User: The target is a MarR family winged helix-turn-helix transcriptional regulator from an unclassified Exiguobacterium.

Target sequence: MDTAQVALQLNKKFDQLQLLLLEDYRHFVRFDLTPQSEAILNYVMSQSNTTPSEIGTAFRISPSAVTQVLNRLEADGFIQRRRADSDKRVTLVSLGKQGLEYQVTLAELTTHLSKTYYSQIDKRELNRLVTSLDQLIDVVTRVKEDNDGTR

Starting minibinder: MSKLEKLKKLRDEIIELKKSGEGTPLEIGSKLMRKISDEQEILEDQEELYKEFFELMEIGDDKEAMELIFKSMEKAIEKIEKEIEKEEKQ

The predicted pose of the binder on its target:
């Protein structure tokens, strides 16, 4: 099977899995978040404290784009912003009350998926899937960086 | 229910969760964080606990992950007991 045929099957399987798991996701996750907003929220979850500048660098988006997303996330309670005690010119971004609830909800969804579905799959096969996805992510990242870097 | 009564109930629930010890680290941690999240309005800063829980999801060794979640429950109980003492003085 050539690469194009495999890519088509992969896309079809991603779509099929998303559809099958939609009910599970909707049961646990009851937030309206765009993919970009959710990605930035997940980044804030992974940091002790971060800054709008660090977010802009991590996601390679403009300061105005960062501000727009953070304003929306803060208005909905997913994040909070405060001045750093050590330097009032620095703004720190951390999870707000809705961001903390989102974090717990994701953990509950993950626990449910693991117990209900993933536990029925050989752990080695699950690990191989993770490794394959890592490779795909790495290739896409490198290609996008090469395209941006040659401009 | 008063803030003090809620704090005592929460502490006791976490103690019971720690004693039972049933489940995977993720299952136990999720139950802990659900209890903390449901009482966010009466709790002081629990940011470290949320951060520790997020880090738990990246630990591949179940024994190490279980040790972390038990430590996190002990820290949560201690912080809640300090809040109880503060509330009782008011």
């Amino acid at each position: 099977m050539d690469t194009a045929q495999v890519a088509l099957q992969l896309n079809k399987k991603f779509d099929q899995l998303q559809l099958l798991l939609l009910e599970d996701y909707r049961h646990f996750v009851r937030f309206d978040l765009t993919p970009q907003s959710e990605a930035i929220l997940n980044y804030v979850m992974s940091q002790s404290n971060t800054t709008p500048s660090e977010i802009g660098t991590a996601f390679r988006i403009s300061p105005s784009a960062v501000t727009q997303v953070l304003n929306r996330l803060e208005a909905d309670g997913f994040i909070q912003r405060r001045r750093a005690d050590s330097d009032k010119r620095v703004t720190l971004v951390s999870l707000g009350k809705q961001g903390l609830e989102y974090q717990v909800t994701l953990a509950e969804l993950t626990t449910h998926l693991s117990k209900t579905y993933y536990s029925q799959i050989d752990k080695r096969e699950l690990n191989r899937l993770v490794t394959s996805l890592d490779q795909l992510i790495d290739v896409v990242t490198r290609v996008k960086e090469d395209n941006d870097g040659t401009r | 229910m008063s803030k003090l009564e809620k704090l005592k109930k929460l502490r006791d629930e976490i103690i019971e969760l720690k004693k039972s010890g049933e489940g995977t680290p993720l299952e136990i941690g999720s139950k802990l964080m659900r209890k903390i999240s449901d009482e966010q309005e009466i709790l002081e800063d629990q940011e470290e606990l949320y951060k520790e829980f997020f880090e738990l999801m990246e630990i591949g060794d179940d024994k190490e992950a279980m040790e972390l979640i038990f430590k996190s429950m002990e820290k949560a109980i201690e912080k809640i007991e300090k809040e109880i003492e503060k509330e009782e003085k008011q």

All structures and mutation effects here come from computational prediction, not measurement.

Evaluate Q40L/E47D/Y50T/M57H against the starting baseline. Binder Gln40 hydrogen-bonds to the backbone of target Lys97, and Tyr50 rests on target Leu100 and Val104. Glu47 and Met57 make no lasting contact.

Reply: It probably matches the baseline, which stays. Asp47 forms a salt bridge with target Arg82, Leu40 and Thr50 meet target Leu100, and His57 reaches target Ala107. Binder Ser30 and Met33 lose contacts, so gains and losses may cancel.

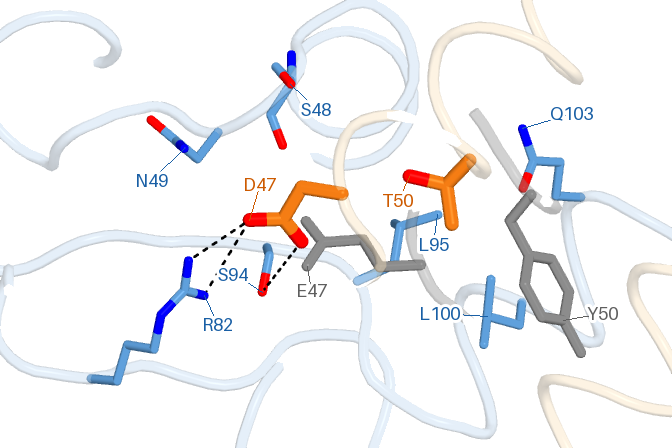
Y50T and E47D near target Arg82, Ser94 and Leu100, with old side chains gray, new ones orange and target residues blue. Only one of the repeated predictions is pictured each time, with dashes for its possible hydrogen bonds; the text follows the consensus of the predictions, so the two can differ.

User: Should I expect S37I/E47Q/F54N to boost binding? Binder Ser37 hydrogen-bonds to target Glu101, Glu47 is free, and Phe54 lies against target Met45 and Gln103.

Reply: Yes, a boost is likely, and this becomes the baseline. Ile37 covers target Lys97, Leu100 and Glu101, Asn54 hydrogen-bonds to the target's Met45 backbone, and Gln47 grazes target Gln80. Added nonpolar packing and the backbone bond could each help.

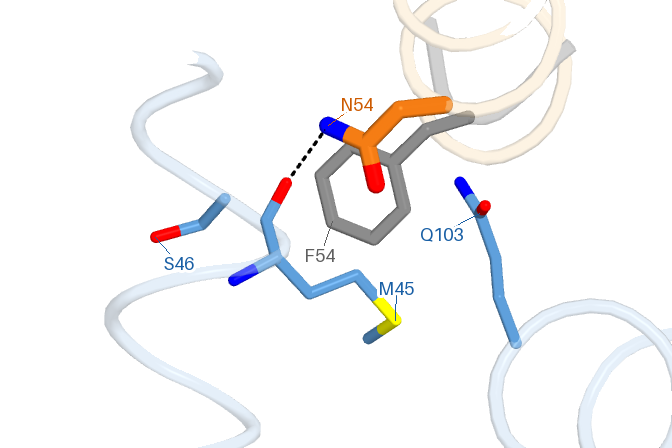
F54N beside target Met45, Ser46 and Gln103.

User: What does L26V/S30G/F53Y do to binding? Binder Leu26 contacts target Ala107 and Thr110, Ser30 skims the same helix, and Phe53 sits on target Gln103, Val104 and Ala107.

Reply: Predicted binding becomes much weaker. Val26 loses target Thr110, Gly30 offers little, and Tyr53 keeps the same partners. Glycine may loosen the binder's helix, or tyrosine's hydroxyl may be awkward to bury.

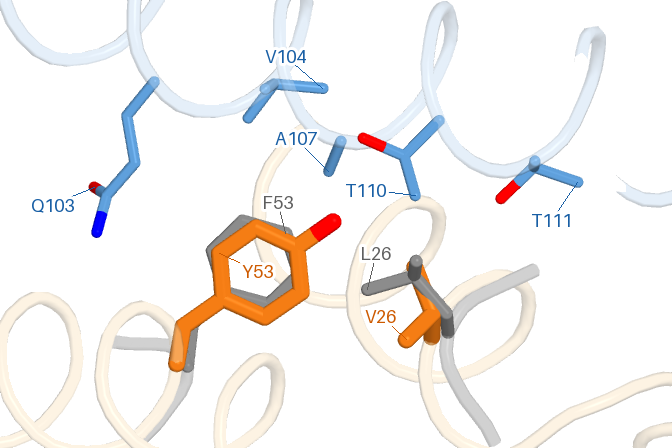
F53Y and L26V along target Gln103, Val104, Ala107 and Thr110.

User: I only have budget for improvements. Does E81D qualify? Binder Glu81, in helix 4, has no steady target contact.

Reply: It doesn't; predicted binding is flat. Asp81 also stays clear of the target, and shortening an acid outside the interface plausibly matters little.

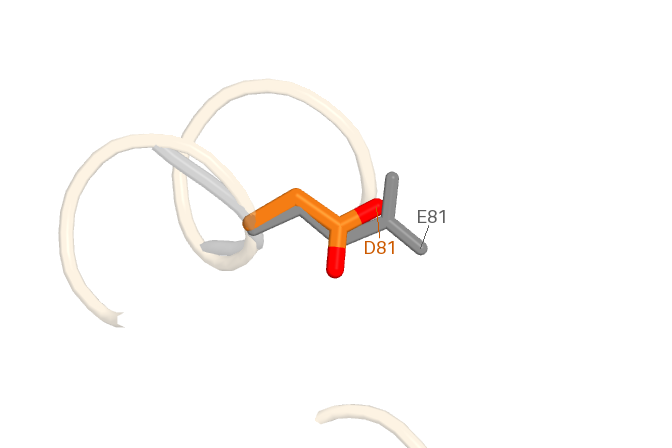
E81D, with the old binder laid onto the new pose and no target residue near enough to draw.

User: After L26P/I37Q/A65S, how well does it bind? Binder Leu26 touches target Ala107 and Thr110, Ile37 spans target Lys97, Leu100 and Glu101, and Ala65 touches no target residue.

Reply: Probably less well than before. Gln37 hydrogen-bonds to the target's Lys97 backbone, but Pro26 only brushes target Thr111, and binder Met33 and Phe53 leave target Val104. Ser65 stays uninvolved. Thinner nonpolar packing is a likely cause.

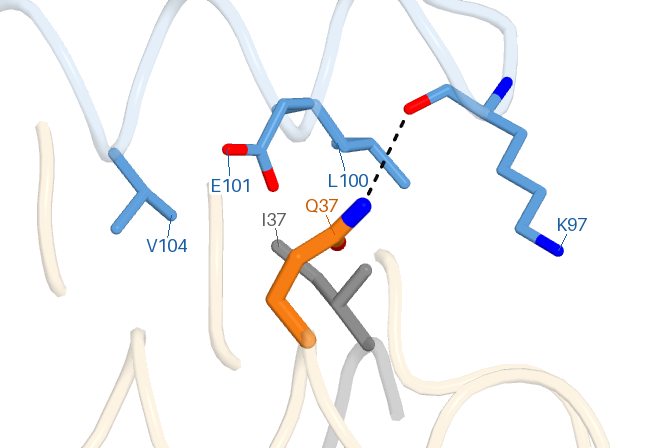
I37Q beside target Lys97, Leu100 and Glu101.

User: Quick check on L26M/S30F/R34K: gain, loss or wash? Binder Leu26 and Ser30 lie near target Ala107, while Arg34 forms salt bridges with target Glu101 and Glu108.

Reply: A large predicted loss. Met26 keeps target Ala107 and Phe30 meets target Val104 and Glu108, but Lys34 pairs only with Glu108. Lysine may be unable to span the acids as arginine's broad tip does, though the other mutations could contribute.

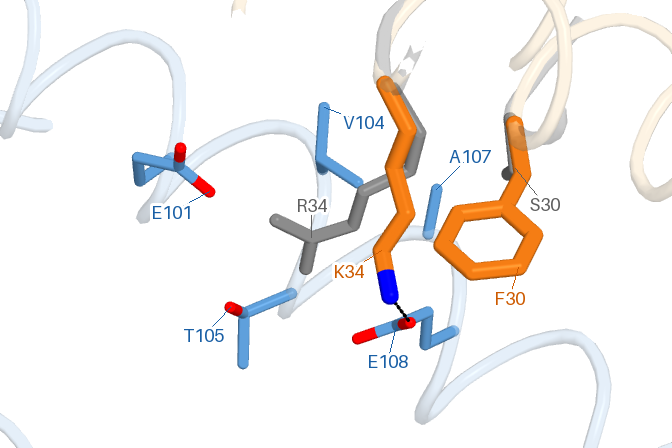
R34K and S30F facing target Glu101, Val104 and Glu108.

User: How does S30I/E44D/D45N/Q47G compare with the baseline? Binder Ser30 skims target Val104, Ala107 and Glu108. In the binder's loop, Glu44 and Asp45 are free, and Gln47 grazes target Gln80.

Reply: It probably outperforms the baseline, and replaces it. Ile30 settles onto target Ala107 and Glu108, and the Asn45 backbone hydrogen-bonds to target Arg82. Asp44 and Gly47 make only glancing contact. Isoleucine may fill space that serine leaves open, but the altered loop could matter as much.

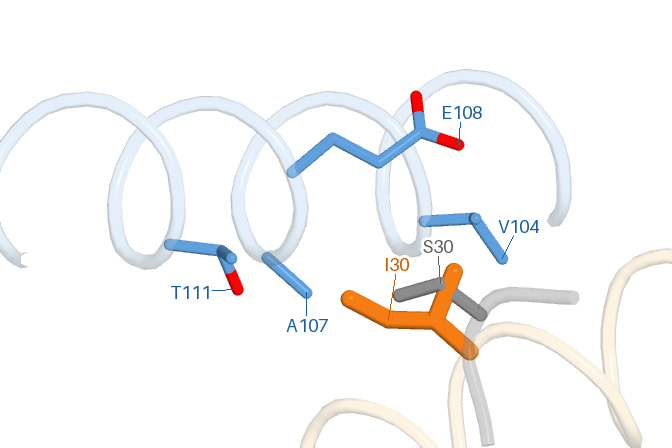
S30I beside target Val104, Ala107 and Glu108.

User: Should I expect a boost from L26Q/Q40R/D44E/F53M? Binder Leu26 touches target Thr110, Gln40 hydrogen-bonds to target Gln80, Asp44 grazes Gln80, and Phe53 covers target Gln103, Val104 and Ala107.

Reply: No, expect a steep decline. Gln26 and Met53 hardly reach the target, Glu44 drifts off it, and Arg40 puts positive charge beside target Lys97. Repulsion and lost aromatic packing are both plausible causes.

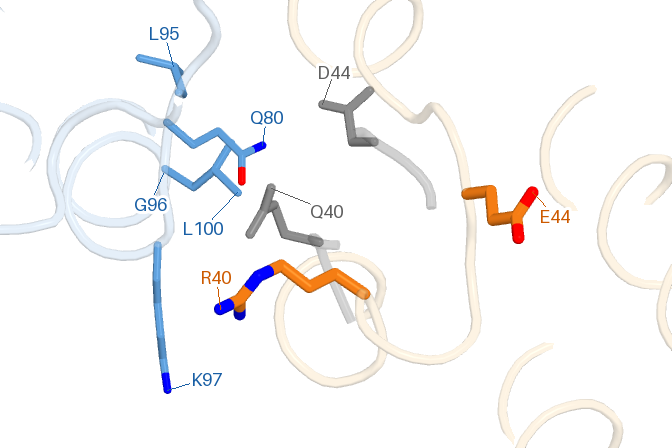
Q40R and D44E near target Gln80, Lys97 and Leu100.

User: What is the consequence of M33Q/D44E/G47L? Binder Met33 rests on target Val104, Asp44 brushes target Gln80 and Leu100, and Gly47 brushes target Ser48.

Reply: Modelled binding becomes far weaker. Gln33 keeps target Val104 and hydrogen-bonds to target Gln103, Glu44 loses touch, and Leu47 grazes target Arg82. An amide may suit this nonpolar spot poorly, or leucine may restrict the binder's loop.

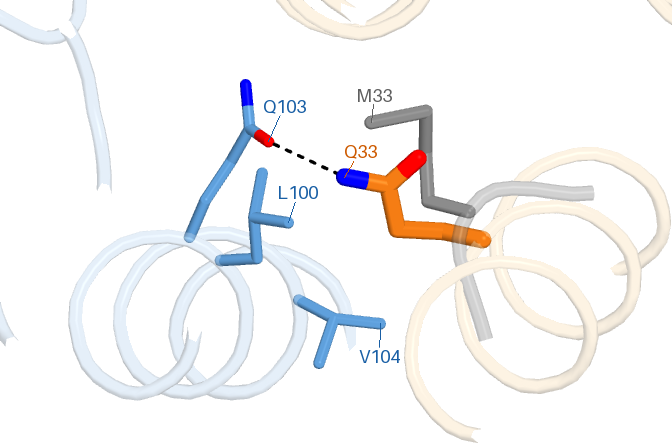
M33Q beside target Leu100, Gln103 and Val104.

User: Does E27D/R34V/Y50K/F53Y earn a place in my budget? Binder Glu27 pairs with target Lys115, and Arg34 with target Glu101 and Glu108. Tyr50 nestles among target Met45, Ser94, Leu95 and Leu100, and Phe53 covers target Val104.

Reply: It doesn't; predicted binding falls sharply. The mutant has no reliable placement, so its contacts can't be read. Removing arginine's charge while putting lysine into a largely nonpolar site may be too disruptive.

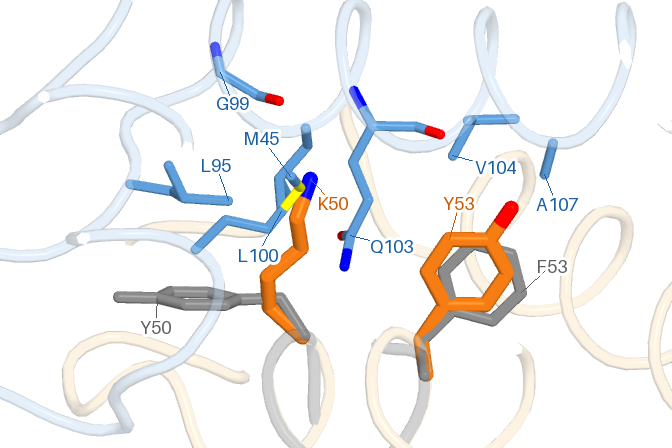
Y50K and F53Y laid onto the baseline's pose, near target Met45, Leu95, Leu100 and Val104.

User: How well does it bind after I30V/Q40K/K51M? Binder Ile30 contacts target Ala107 and Glu108, Gln40 hydrogen-bonds to target Gln80, and Lys51 lies along target Gln47 and Ser48.

Reply: Probably far less well. Val30 trades target Ala107 for Val104, Lys40 bonds to the target's Leu95 backbone, and Met51 adds target Ser46. These contacts don't explain so large a drop, though positive charge near target Lys97 is again a suspect.

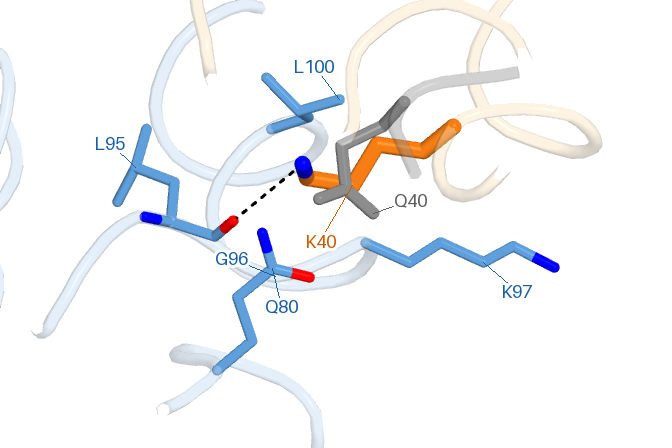
Q40K near target Gln80, Leu95 and Lys97.

User: Gain, loss or wash for N54R? Binder Asn54 now only lightly touches target Met45, Ser46 and Gln103.

Reply: A predicted loss. Arg54 hydrogen-bonds to the target's Met45 backbone, but binder Tyr50 loses its packing on target Met45 and Ser94. The long side chain may unsettle its neighbour, costing more than the bond returns.

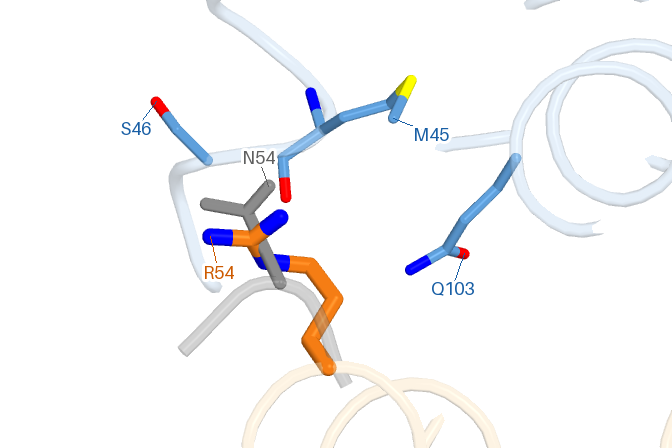
N54R beside target Met45, Ser46 and Gln103.

User: Evaluate I37T against the baseline. Binder Ile37 lies across target Lys97, Leu100 and Glu101.

Reply: It probably underperforms by a wide margin. Thr37 scarcely reaches those residues. As the only mutation, it suggests that isoleucine's nonpolar bulk matters here, covering target Leu100 and the carbon stems of its charged neighbours.

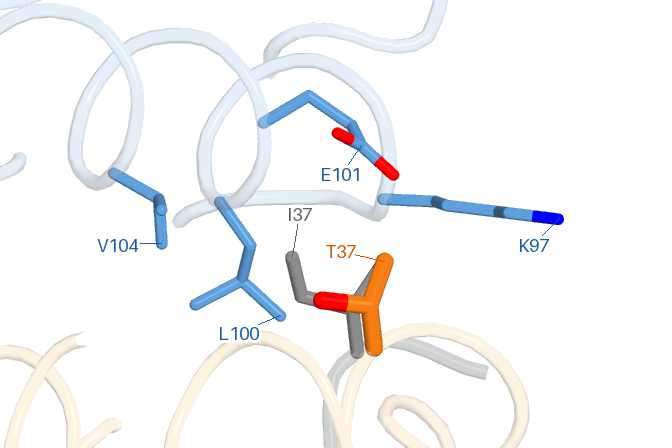
I37T facing target Lys97, Leu100 and Glu101.

User: Is a boost likely from E27L/Q46V/Y50K? Binder Glu27 pairs with target Lys115, the Gln46 backbone bonds to target Asn49, and Tyr50 packs around target Leu95 and bonds to its backbone.

Reply: No, expect a severe decline. No dependable binding arrangement emerges. Both mutants carrying Y50K behave this way, hinting that lysine fits badly there, but both also replace binder Glu27.

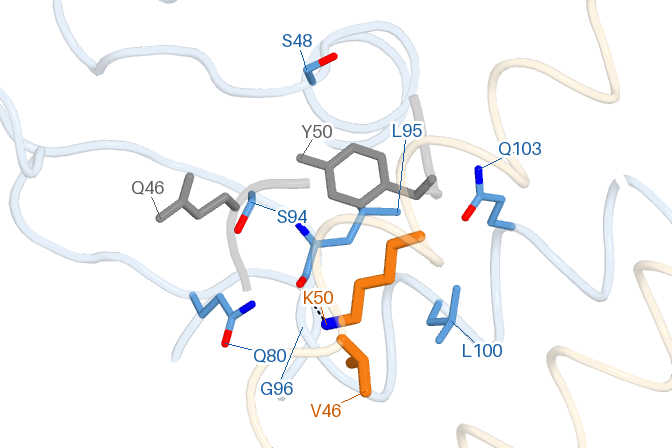
Y50K and Q46V near target Ser48, Leu95 and Leu100.

User: What does I30A/Q40D/Q46F/Y50L do to binding? Binder Ile30 rests on target Ala107 and Glu108, Gln40 and Gln46 bond to target Gln80 and Asn49 respectively, and Tyr50 sits by target Met45, Leu95 and Leu100.

Reply: Computed binding becomes much weaker. The binder shifts, and although Asp40 pairs with target Lys97, Ala30 makes faint contact, Phe46 none, and Leu50 keeps only target Leu100. The smaller side chains at 30 and 50 probably leave gaps, and leucine lacks tyrosine's hydrogen-bonding hydroxyl.

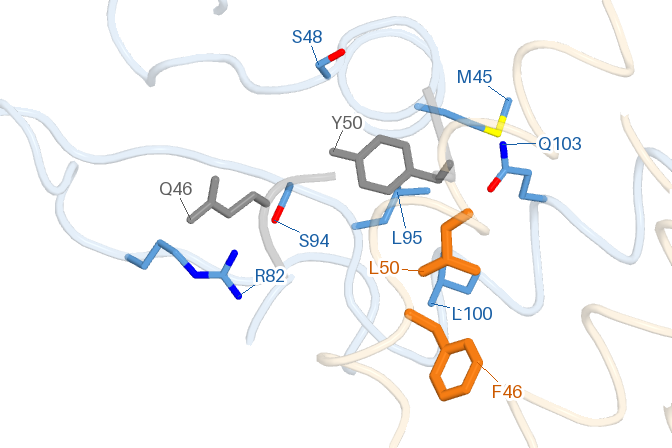
Y50L and Q46F near target Met45, Ser48, Leu95 and Leu100.

User: Does R34F qualify for my budget? Binder Arg34 bridges target Glu101 and Glu108 while lying over target Val104.

Reply: It doesn't; predicted binding drops steeply. Phe34 leans on target Leu100 and Glu101 but cannot form salt bridges. This lone mutation suggests the acidic patch needs a positive partner, in line with the lysine and valine mutants, which also disrupt that pairing.

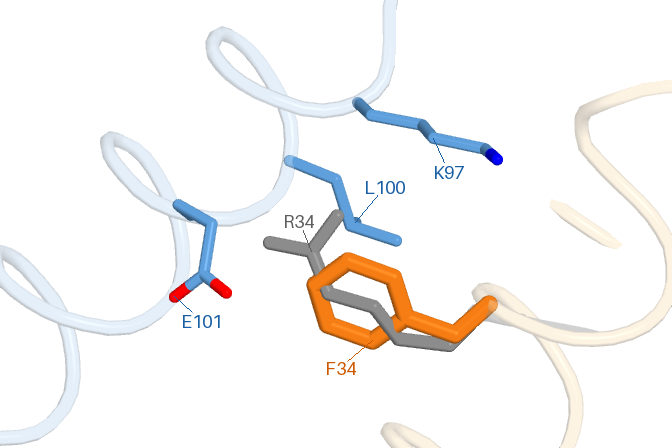
R34F near target Lys97, Leu100 and Glu101, with the old binder laid onto the new pose.

User: After E27H/I37V/Q46R/Y50W, how well does it bind? Binder Glu27 pairs with target Lys115, Ile37 covers target Leu100, Gln46 bonds to target Asn49, and Tyr50 bonds to the target's Gln47 and Leu95 backbone.

Reply: Probably much less well. The binder repositions: His27 loses contact, Val37 slides toward target Gly96, and Arg46 keeps the Asn49 bond. Trp50 touches target Leu95 and Leu100 without tyrosine's hydrogen bonds, so a bigger ring seems no substitute, though the blame may be shared.

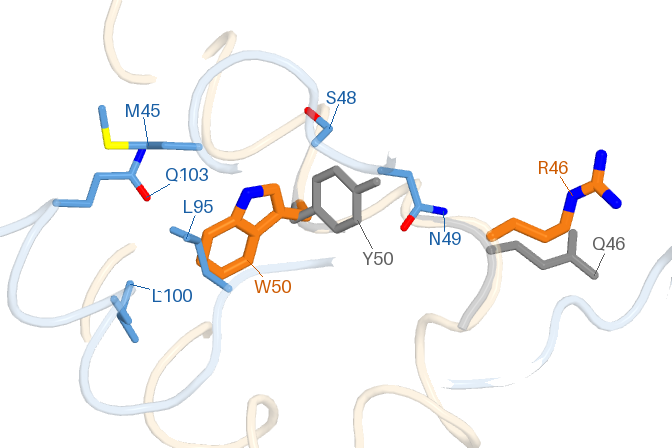
Y50W and Q46R near target Asn49, Leu95 and Leu100, with the old binder laid onto the new pose.

User: Quick check on L43F: gain, loss or wash? Binder Leu43 sits in a loop without steady target contact.

Reply: A predicted gain, and the new baseline. Phe43 doesn't engage the target either. Binder Arg34 gains a hydrogen bond to target Thr105 and Leu49 reaches target Leu100, while other contacts fade. The ring may reshape the loop, but the contacts give no clear explanation.

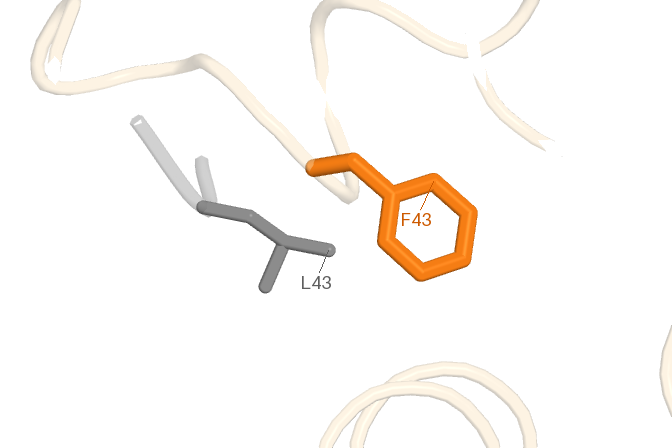
L43F, with no target residue near enough to draw.

User: Which design is best overall, and what does this target want?

Reply: The best carries S30I/S37I/L43F/E44D/D45N/E47G/F54N and is predicted to bind far better than the start.

Final sequence: MSKLEKLKKLRDEIIELKKSGEGTPLEIGIKLMRKIIDEQEIFDNQGELYKEFNELMEIGDDKEAMELIFKSMEKAIEKIEKEIEKEEKQ

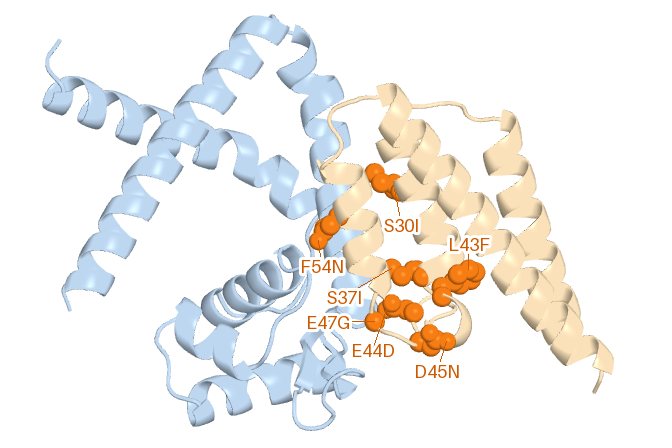
The final complex, with the target pale blue, the binder pale orange and side chains that differ from the start as orange spheres.

The predictions favor nonpolar cover along the target helix bearing Leu100, Val104 and Ala107, supplied by binder Ile30, Met33, Ile37 and Phe53. They also favor complementary charges: binder Arg34 between target Glu101 and Glu108, and Glu27 against target Lys115. Single mutations support Ile37 and Arg34 most directly.

Near target Met45 and Leu95, they favor binder Tyr50, which combines packing with bonds to the target backbone, although threonine holds level in one early combination. Compact, polar Asn54 suits the neighbouring site, and Phe43 seems to help indirectly.

They argue against shrinking binder Ile37, replacing Arg34 or putting arginine at 54. More tentatively, since these mutations come in groups, avoid positive charge at 40 and 50, and polar or helix-breaking residues along the nonpolar face.